# Mutating a nanobody against the copper chaperone NosL

The starting design was a 112-residue nanobody (VHH) that the model could not place on its target with any confidence, so it had no dependable interface to inspect. The target was the copper chaperone NosL from Flavobacteriaceae.

Target sequence: MKYTSILLISLLILGGCKIDSDPINYGSDACHYCSMTIVDKQHATEYVTDTGKAFKFDAIECMMNDLKDTNDTKIALFLVNDFENPGQLINGTKATYLISKNITSPMGGNLSAFENRAAADSVQSELQGELFTWEELKKRLTNQ

Starting nanobody: EVQLVESGGGLVQAGGSLRLSCVASGITLDGSNMAWYRQPPGNERDWVATIIGSVPFYADSVKGRFTVSRDNAKNTLYLQMNSLEPEDTATYYCWDNSHRIWGQGTLVTVSS

Residues are numbered sequentially along each chain, not by an antibody scheme. All structures and outcomes here are computed predictions, with no experimental testing behind them. Each mutant was built on, and compared with, the best design so far, called the incumbent.

## Phe57Met/Asn97Arg

Phe57Met/Asn97Arg was a poorer predicted binder than the start. It put a flexible hydrophobic chain in CDR2 and a positive charge in CDR3, but the placement stayed uncertain, so no contact explained the loss.

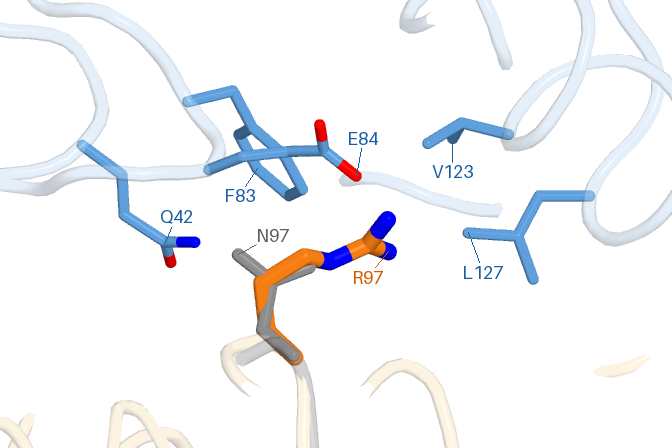
Asn97Arg with target Gln42, Phe83 and Glu84, the old binder laid onto the new pose; close-ups show old side chains in gray, new ones in orange and target residues in blue. Only one of the repeated predictions is pictured each time, with dashes for its possible hydrogen bonds; the text counts only contacts that most of the models share.

## Phe57Leu

Phe57Leu alone was less likely to bind, by the model. Trading this CDR2 ring for a smaller aliphatic group left the nanobody without a reliable docking position.

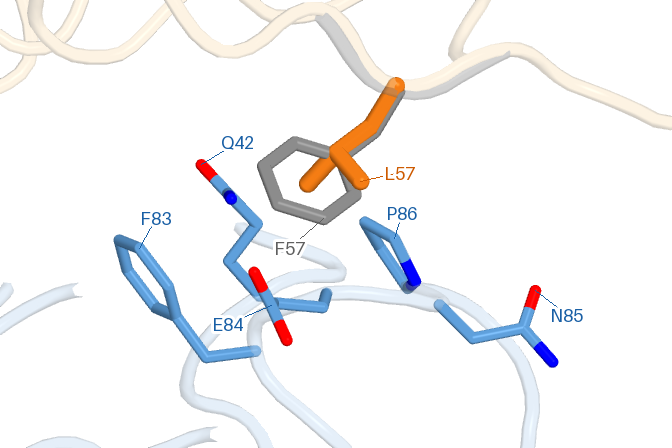
Phe57Leu with target Phe83, Glu84 and Asn85, the old binder laid onto the new pose.

## Ile52His/Phe57Ile

Ile52His/Phe57Ile gave a predicted loss. CDR2 became more polar at 52 and beta-branched at 57, and the pose remained unresolved.

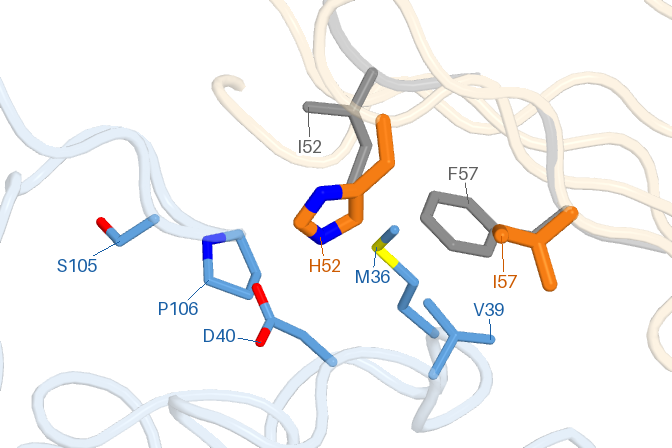
Ile52His/Phe57Ile with target Met36, Val39 and Asp40, the old binder laid onto the new pose.

## Ile52Val/Val55His/Phe57Met/Arg100Ser

Ile52Val/Val55His/Phe57Met/Arg100Ser was inferior by the score. It altered three hydrophobic CDR2 residues and removed a CDR3 charge. With no trustworthy interface, none could be singled out.

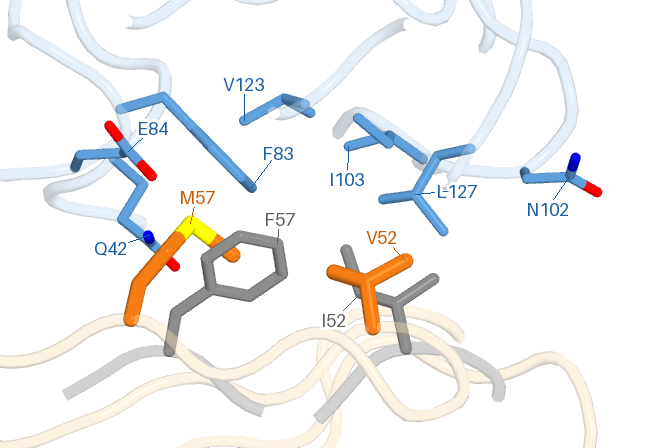
Ile52Val and Phe57Met with target Phe83, Asn102 and Leu127.

## Asn33Leu/Arg100Pro

Asn33Leu/Arg100Pro was expected to reduce affinity. CDR1 gave up a hydrogen-bonding amide and CDR3 took on a rigid proline, while the binding mode stayed undefined.

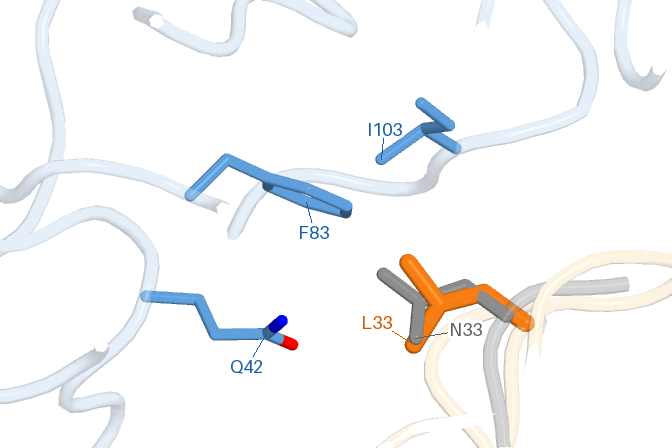
Asn33Leu with target Gln42, Phe83 and Ile103, the old binder laid onto the new pose.

## Asn97Asp

With Asn97Asp, the nanobody was a poorer predicted binder. The mutation added a negative charge to CDR3 with little change in shape, but there were no reliable contacts to interpret.

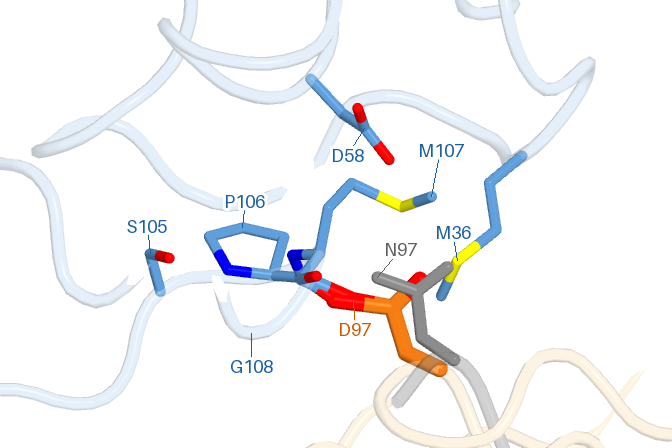
Asn97Asp with target Met36, Asp58 and Pro106, the old binder laid onto the new pose.

## Asn33Arg/Ile52Arg

Asn33Arg/Ile52Arg came out as a predicted loss. Long, positive side chains in CDR1 and CDR2 did not settle the nanobody on any site, and the start remained the incumbent.

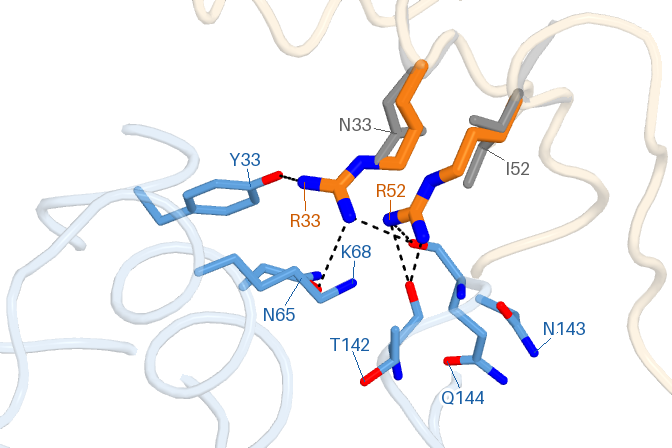
Asn33Arg/Ile52Arg with target Tyr33, Asn65 and Lys68, the old binder laid onto the new pose.

## Pro56Thr/Ser98Asn

Pro56Thr/Ser98Asn was more likely to bind, by the model, and became the incumbent. A credible pose emerged, with CDR3 Asn98 lying against target Thr104 and hydrogen bonding to it. Asparagine reaches farther than serine and can both donate and accept hydrogen bonds, which suits a threonine partner.

Thr56 in CDR2 had no lasting contact with the target, although removing proline may have let the loop adjust. Neither mutation was tried alone, so the credit belonged to the pair.

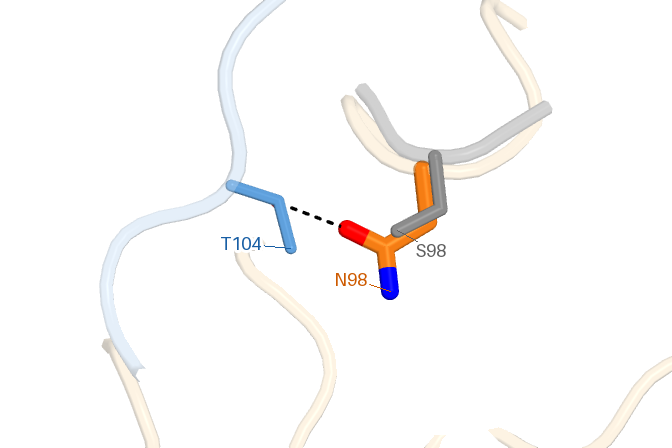
Ser98Asn with target Thr104.

## Thr50Arg

Thr50Arg produced a large predicted loss. In the incumbent, CDR2 Thr50 had rested against target Gln42 and formed a hydrogen bond with it. With arginine, the model could no longer place the nanobody reliably. The spot probably suited a short polar side chain and had little room for a long, charged one.

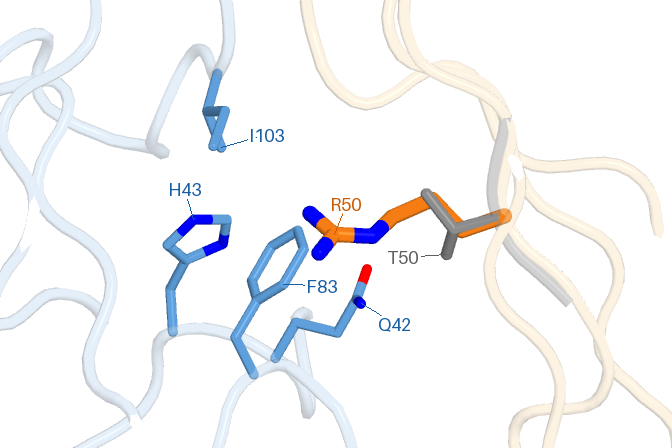
Thr50Arg with target Gln42, His43 and Phe83, the variant laid onto the earlier design's pose.

## Gly31Asn/Gly53Leu/Ser54Lys/Phe57Leu

Gly31Asn/Gly53Leu/Ser54Lys/Phe57Leu was a better predicted binder, and all four mutations were carried forward. Two previously unengaged CDR2 positions found partners: Leu53 nestled against target Asn102 and Leu127, and Lys54 formed a salt bridge with Glu126 on the target's helix. Leu57 kept phenylalanine's contacts with target Phe83 and Glu84 but no longer reached Val123. Position 31 in CDR1 stayed out of the interface.

Elsewhere, binder Asn33 gained a hydrogen bond to target Gln42, while framework Tyr37 and Asp46 lost their interactions with target Lys41. The new CDR2 contacts plausibly outweighed those losses. Phe57Leu had been unfavorable on the starting design, and here it may simply have been tolerated.

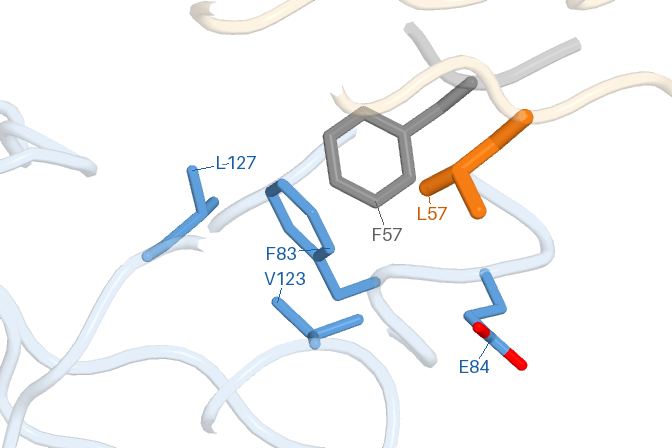
Phe57Leu with target Phe83, Glu84, Val123 and Leu127.

## Asn33Gln/Thr50Tyr/Lys54His/Asn98Gln

Asn33Gln/Thr50Tyr/Lys54His/Asn98Gln was far less likely to bind, by the model, and its pose became uncertain. Asn33 and Asn98 had hydrogen bonded to target Gln42 and Thr104, respectively, and lengthening them could have misplaced their amides. Mostly neutral histidine was a doubtful substitute in the salt bridge to target Glu126. Thr50 had only grazed Gln42, but tyrosine added considerable bulk where arginine had already fared badly. Any of these could have contributed.

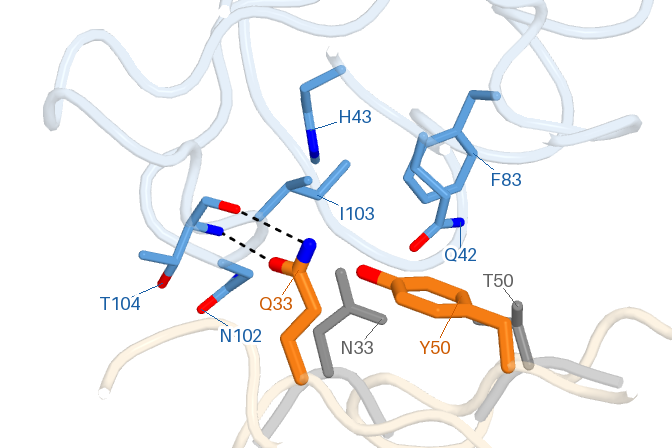
Asn33Gln and Thr50Tyr with target Gln42, Phe83 and Thr104.

## Lys54Asp

Lys54Asp was expected to reduce affinity. The salt bridge to target Glu126 disappeared, and aspartate found no stable partner. Since this reversed the charge, the loss could have reflected repulsion from the glutamate as well as the missing ion pair.

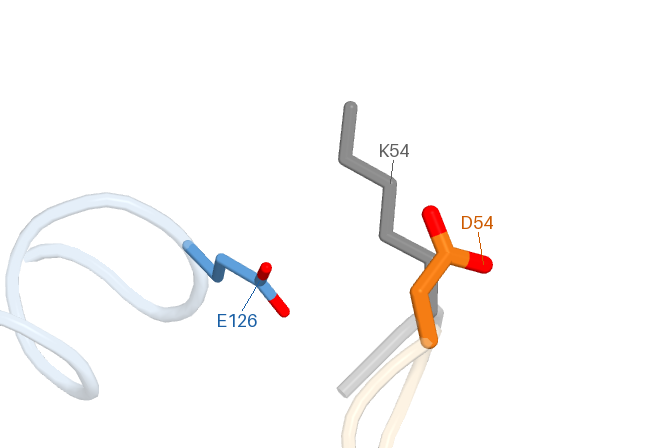
Lys54Asp with target Glu126.

## Asn33His/Thr50Val/Leu57Val/Asn97Thr

Asn33His/Thr50Val/Leu57Val/Asn97Thr was far inferior by the score, and it docked differently. Asn33 and Asn97 had both hydrogen bonded to target Gln42, with Asn97 also bonding to Asp40. Their replacements turned to the target's helix, where His33 bonded to Ser122 and Glu126, and Thr97 to Glu126. Val50 moved from the edge of Gln42 to Glu126 and Leu127, while Val57 met Leu127 in place of Phe83 and Glu84.

Every new side chain thus had a partner, yet the design fared much worse. Giving up the polar anchors around target Asp40 and Gln42 was a plausible cause.

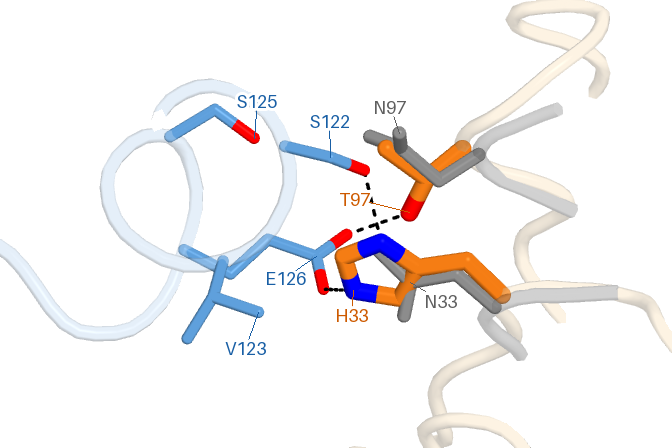
Asn33His and Asn97Thr with target Ser122 and Glu126, the old binder laid onto the new pose.

## Val55Leu

Val55Leu produced a large predicted gain and became the incumbent. Valine at this CDR2 position had leaned on target Glu126 and Leu127. Leucine kept those contacts and extended to Val123, one helical turn away.

Target Val123 and Leu127 offer a nonpolar patch on one face of the helix, and the extra carbon probably let the side chain cover it more fully. The gain came even though binder Ile52 lost touch with target Ile103.

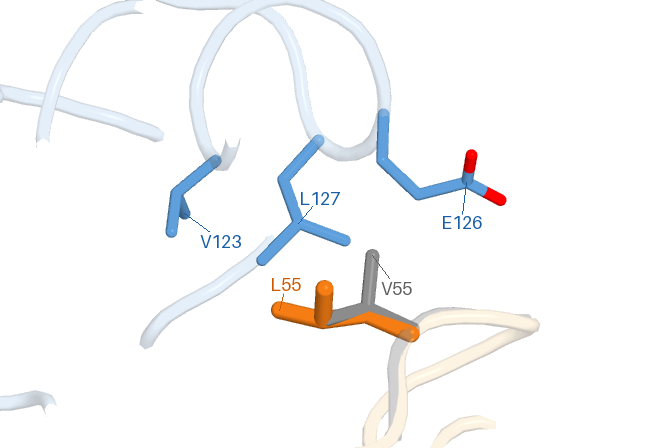
Val55Leu with target Val123, Glu126 and Leu127.

## Leu55Gln/Leu57Phe

Leu55Gln/Leu57Phe was a much poorer predicted binder. Gln55 hydrogen bonded to target Glu126 and still touched Leu127, but let go of Val123. Phe57 reached Val123 and Leu127 in addition to Phe83 and Glu84.

Binder Asn33 swapped target Gln42 for Thr104 and the Asn102 backbone, Tyr37 regained the Lys41 backbone, and framework Trp47 lost Glu84 and Asn85. A polar amide on the helix's nonpolar patch was a likely liability, though the restored ring could have shared the blame.

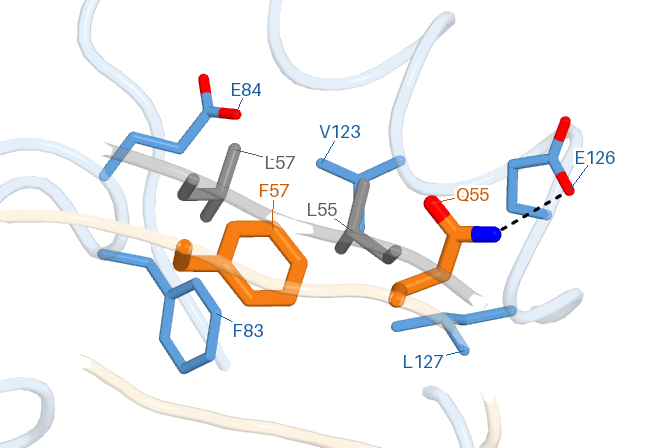
Leu55Gln/Leu57Phe with target Phe83, Glu84, Val123, Glu126 and Leu127.

## Asn97Lys

Asn97Lys was expected to enhance affinity and was carried forward. In the incumbent, Asn97 had hydrogen bonded to target Asp40. Lysine made that a salt bridge and added hydrogen bonds to Gln42 and His43, its flexible chain apparently delivering a positive charge into this acidic, polar loop. Arginine had been part of an earlier loss, but alongside another mutation and before any pose was established.

Binder Asn33 shifted from target Gln42 to the backbone of Asn102 and Thr104, also resting against Thr104. Binder Trp47 lost target Asn85, and binder Arg100 lost its bond to the Thr37 backbone.

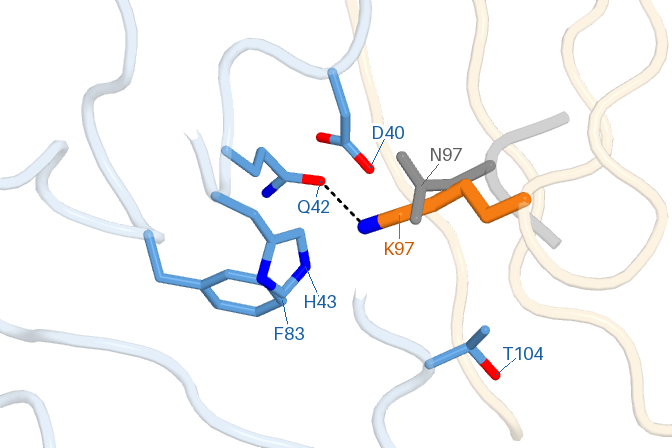
Asn97Lys with target Asp40, Gln42 and His43.

## Leu55Ser/Tyr58Ser

Leu55Ser/Tyr58Ser was expected to reduce affinity sharply. Ser55 hydrogen bonded to target Glu126, but of leucine's packing partners it kept only Leu127. Tyr58 had merely brushed target Glu84, and serine there made no persistent contact.

Position 55 was the likelier cause, although tyrosine could also have supported the nanobody's own structure. As with glutamine, a hydrogen bond to Glu126 did not appear to repay the lost hydrophobic cover.

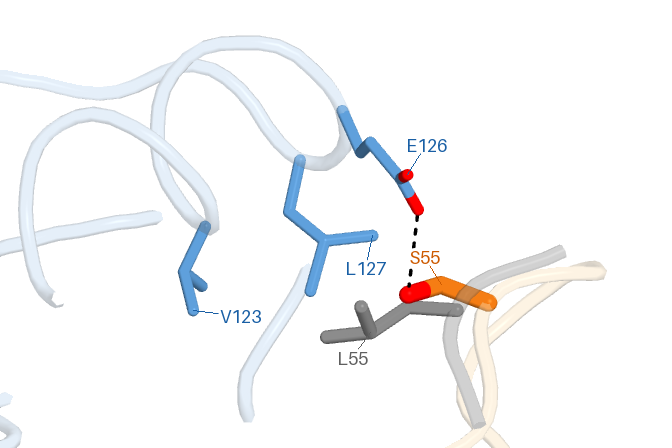
Leu55Ser with target Val123, Glu126 and Leu127.

## Leu53Asn

Leu53Asn left predicted binding about the same, and the incumbent stayed. Leucine had sat against target Asn102 and Leu127, whereas asparagine only skimmed them. That packing apparently contributed little in this background, even though it involved the same Leu127 that position 55 touched.

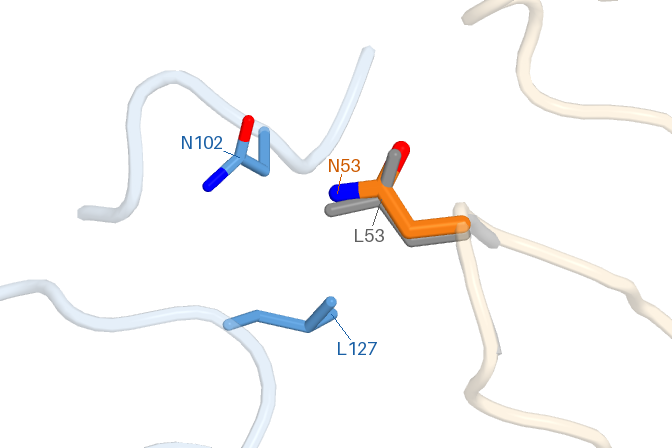
Leu53Asn with target Asn102 and Leu127.

## The final design and what NosL wants

The best design overall carried Gly31Asn/Gly53Leu/Ser54Lys/Val55Leu/Pro56Thr/Phe57Leu/Asn97Lys/Ser98Asn. It was a far better predicted binder than the start, with a confidently modelled interface.

Final nanobody: EVQLVESGGGLVQAGGSLRLSCVASGITLDNSNMAWYRQPPGNERDWVATIILKLTLYADSVKGRFTVSRDNAKNTLYLQMNSLEPEDTATYYCWDKNHRIWGQGTLVTVSS

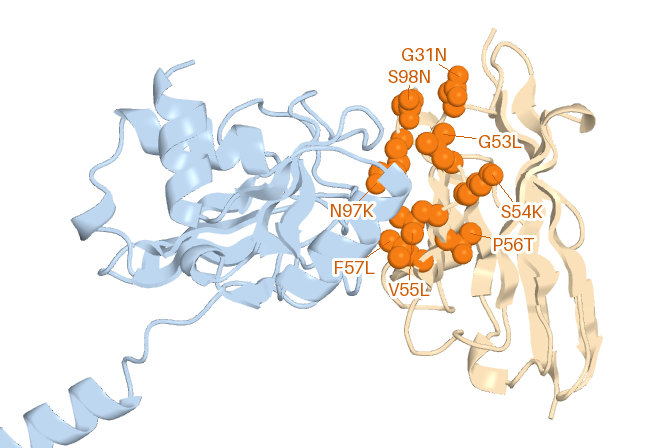
The whole final complex, with the target in pale blue, the binder in pale orange and side chains that differ from the start as orange spheres.

The predictions favored hydrophobic CDR2 side chains over the target's helix and the neighboring Phe83. The clearest case was binder Leu55, spanning target Val123, Glu126 and Leu127. Beside it, binder Ile52 met Phe83, Asn102 and Leu127, and Leu57 met Phe83 and Glu84. Position 53 accepted leucine or asparagine. Lysine was preferred to aspartate at 54, although its salt bridge was not among the final contacts.

The target's loop from Asp40 to His43 favored matched charges and hydrogen bonds, with lysine at binder 97 and a small polar threonine at 50. The framework also took part: Glu44 and Asp46 formed salt bridges with target Lys41, Tyr37 and Arg45 hydrogen bonded to that residue, and Trp47 lay against Gln42 and Pro86. Short amides at binder 33 and 98 engaged target Thr104, though neither was tested alone. In CDR3, Trp95 covered target Val39, while Arg100 met Met36 and the Pro106 backbone.

The predictions argued against bulk at binder 50, a negative charge at 54, polar replacements for Leu55, and changing several polar anchors together. They favored covering the helix's nonpolar face while keeping the polar contacts around target Asp40, Gln42 and Thr104.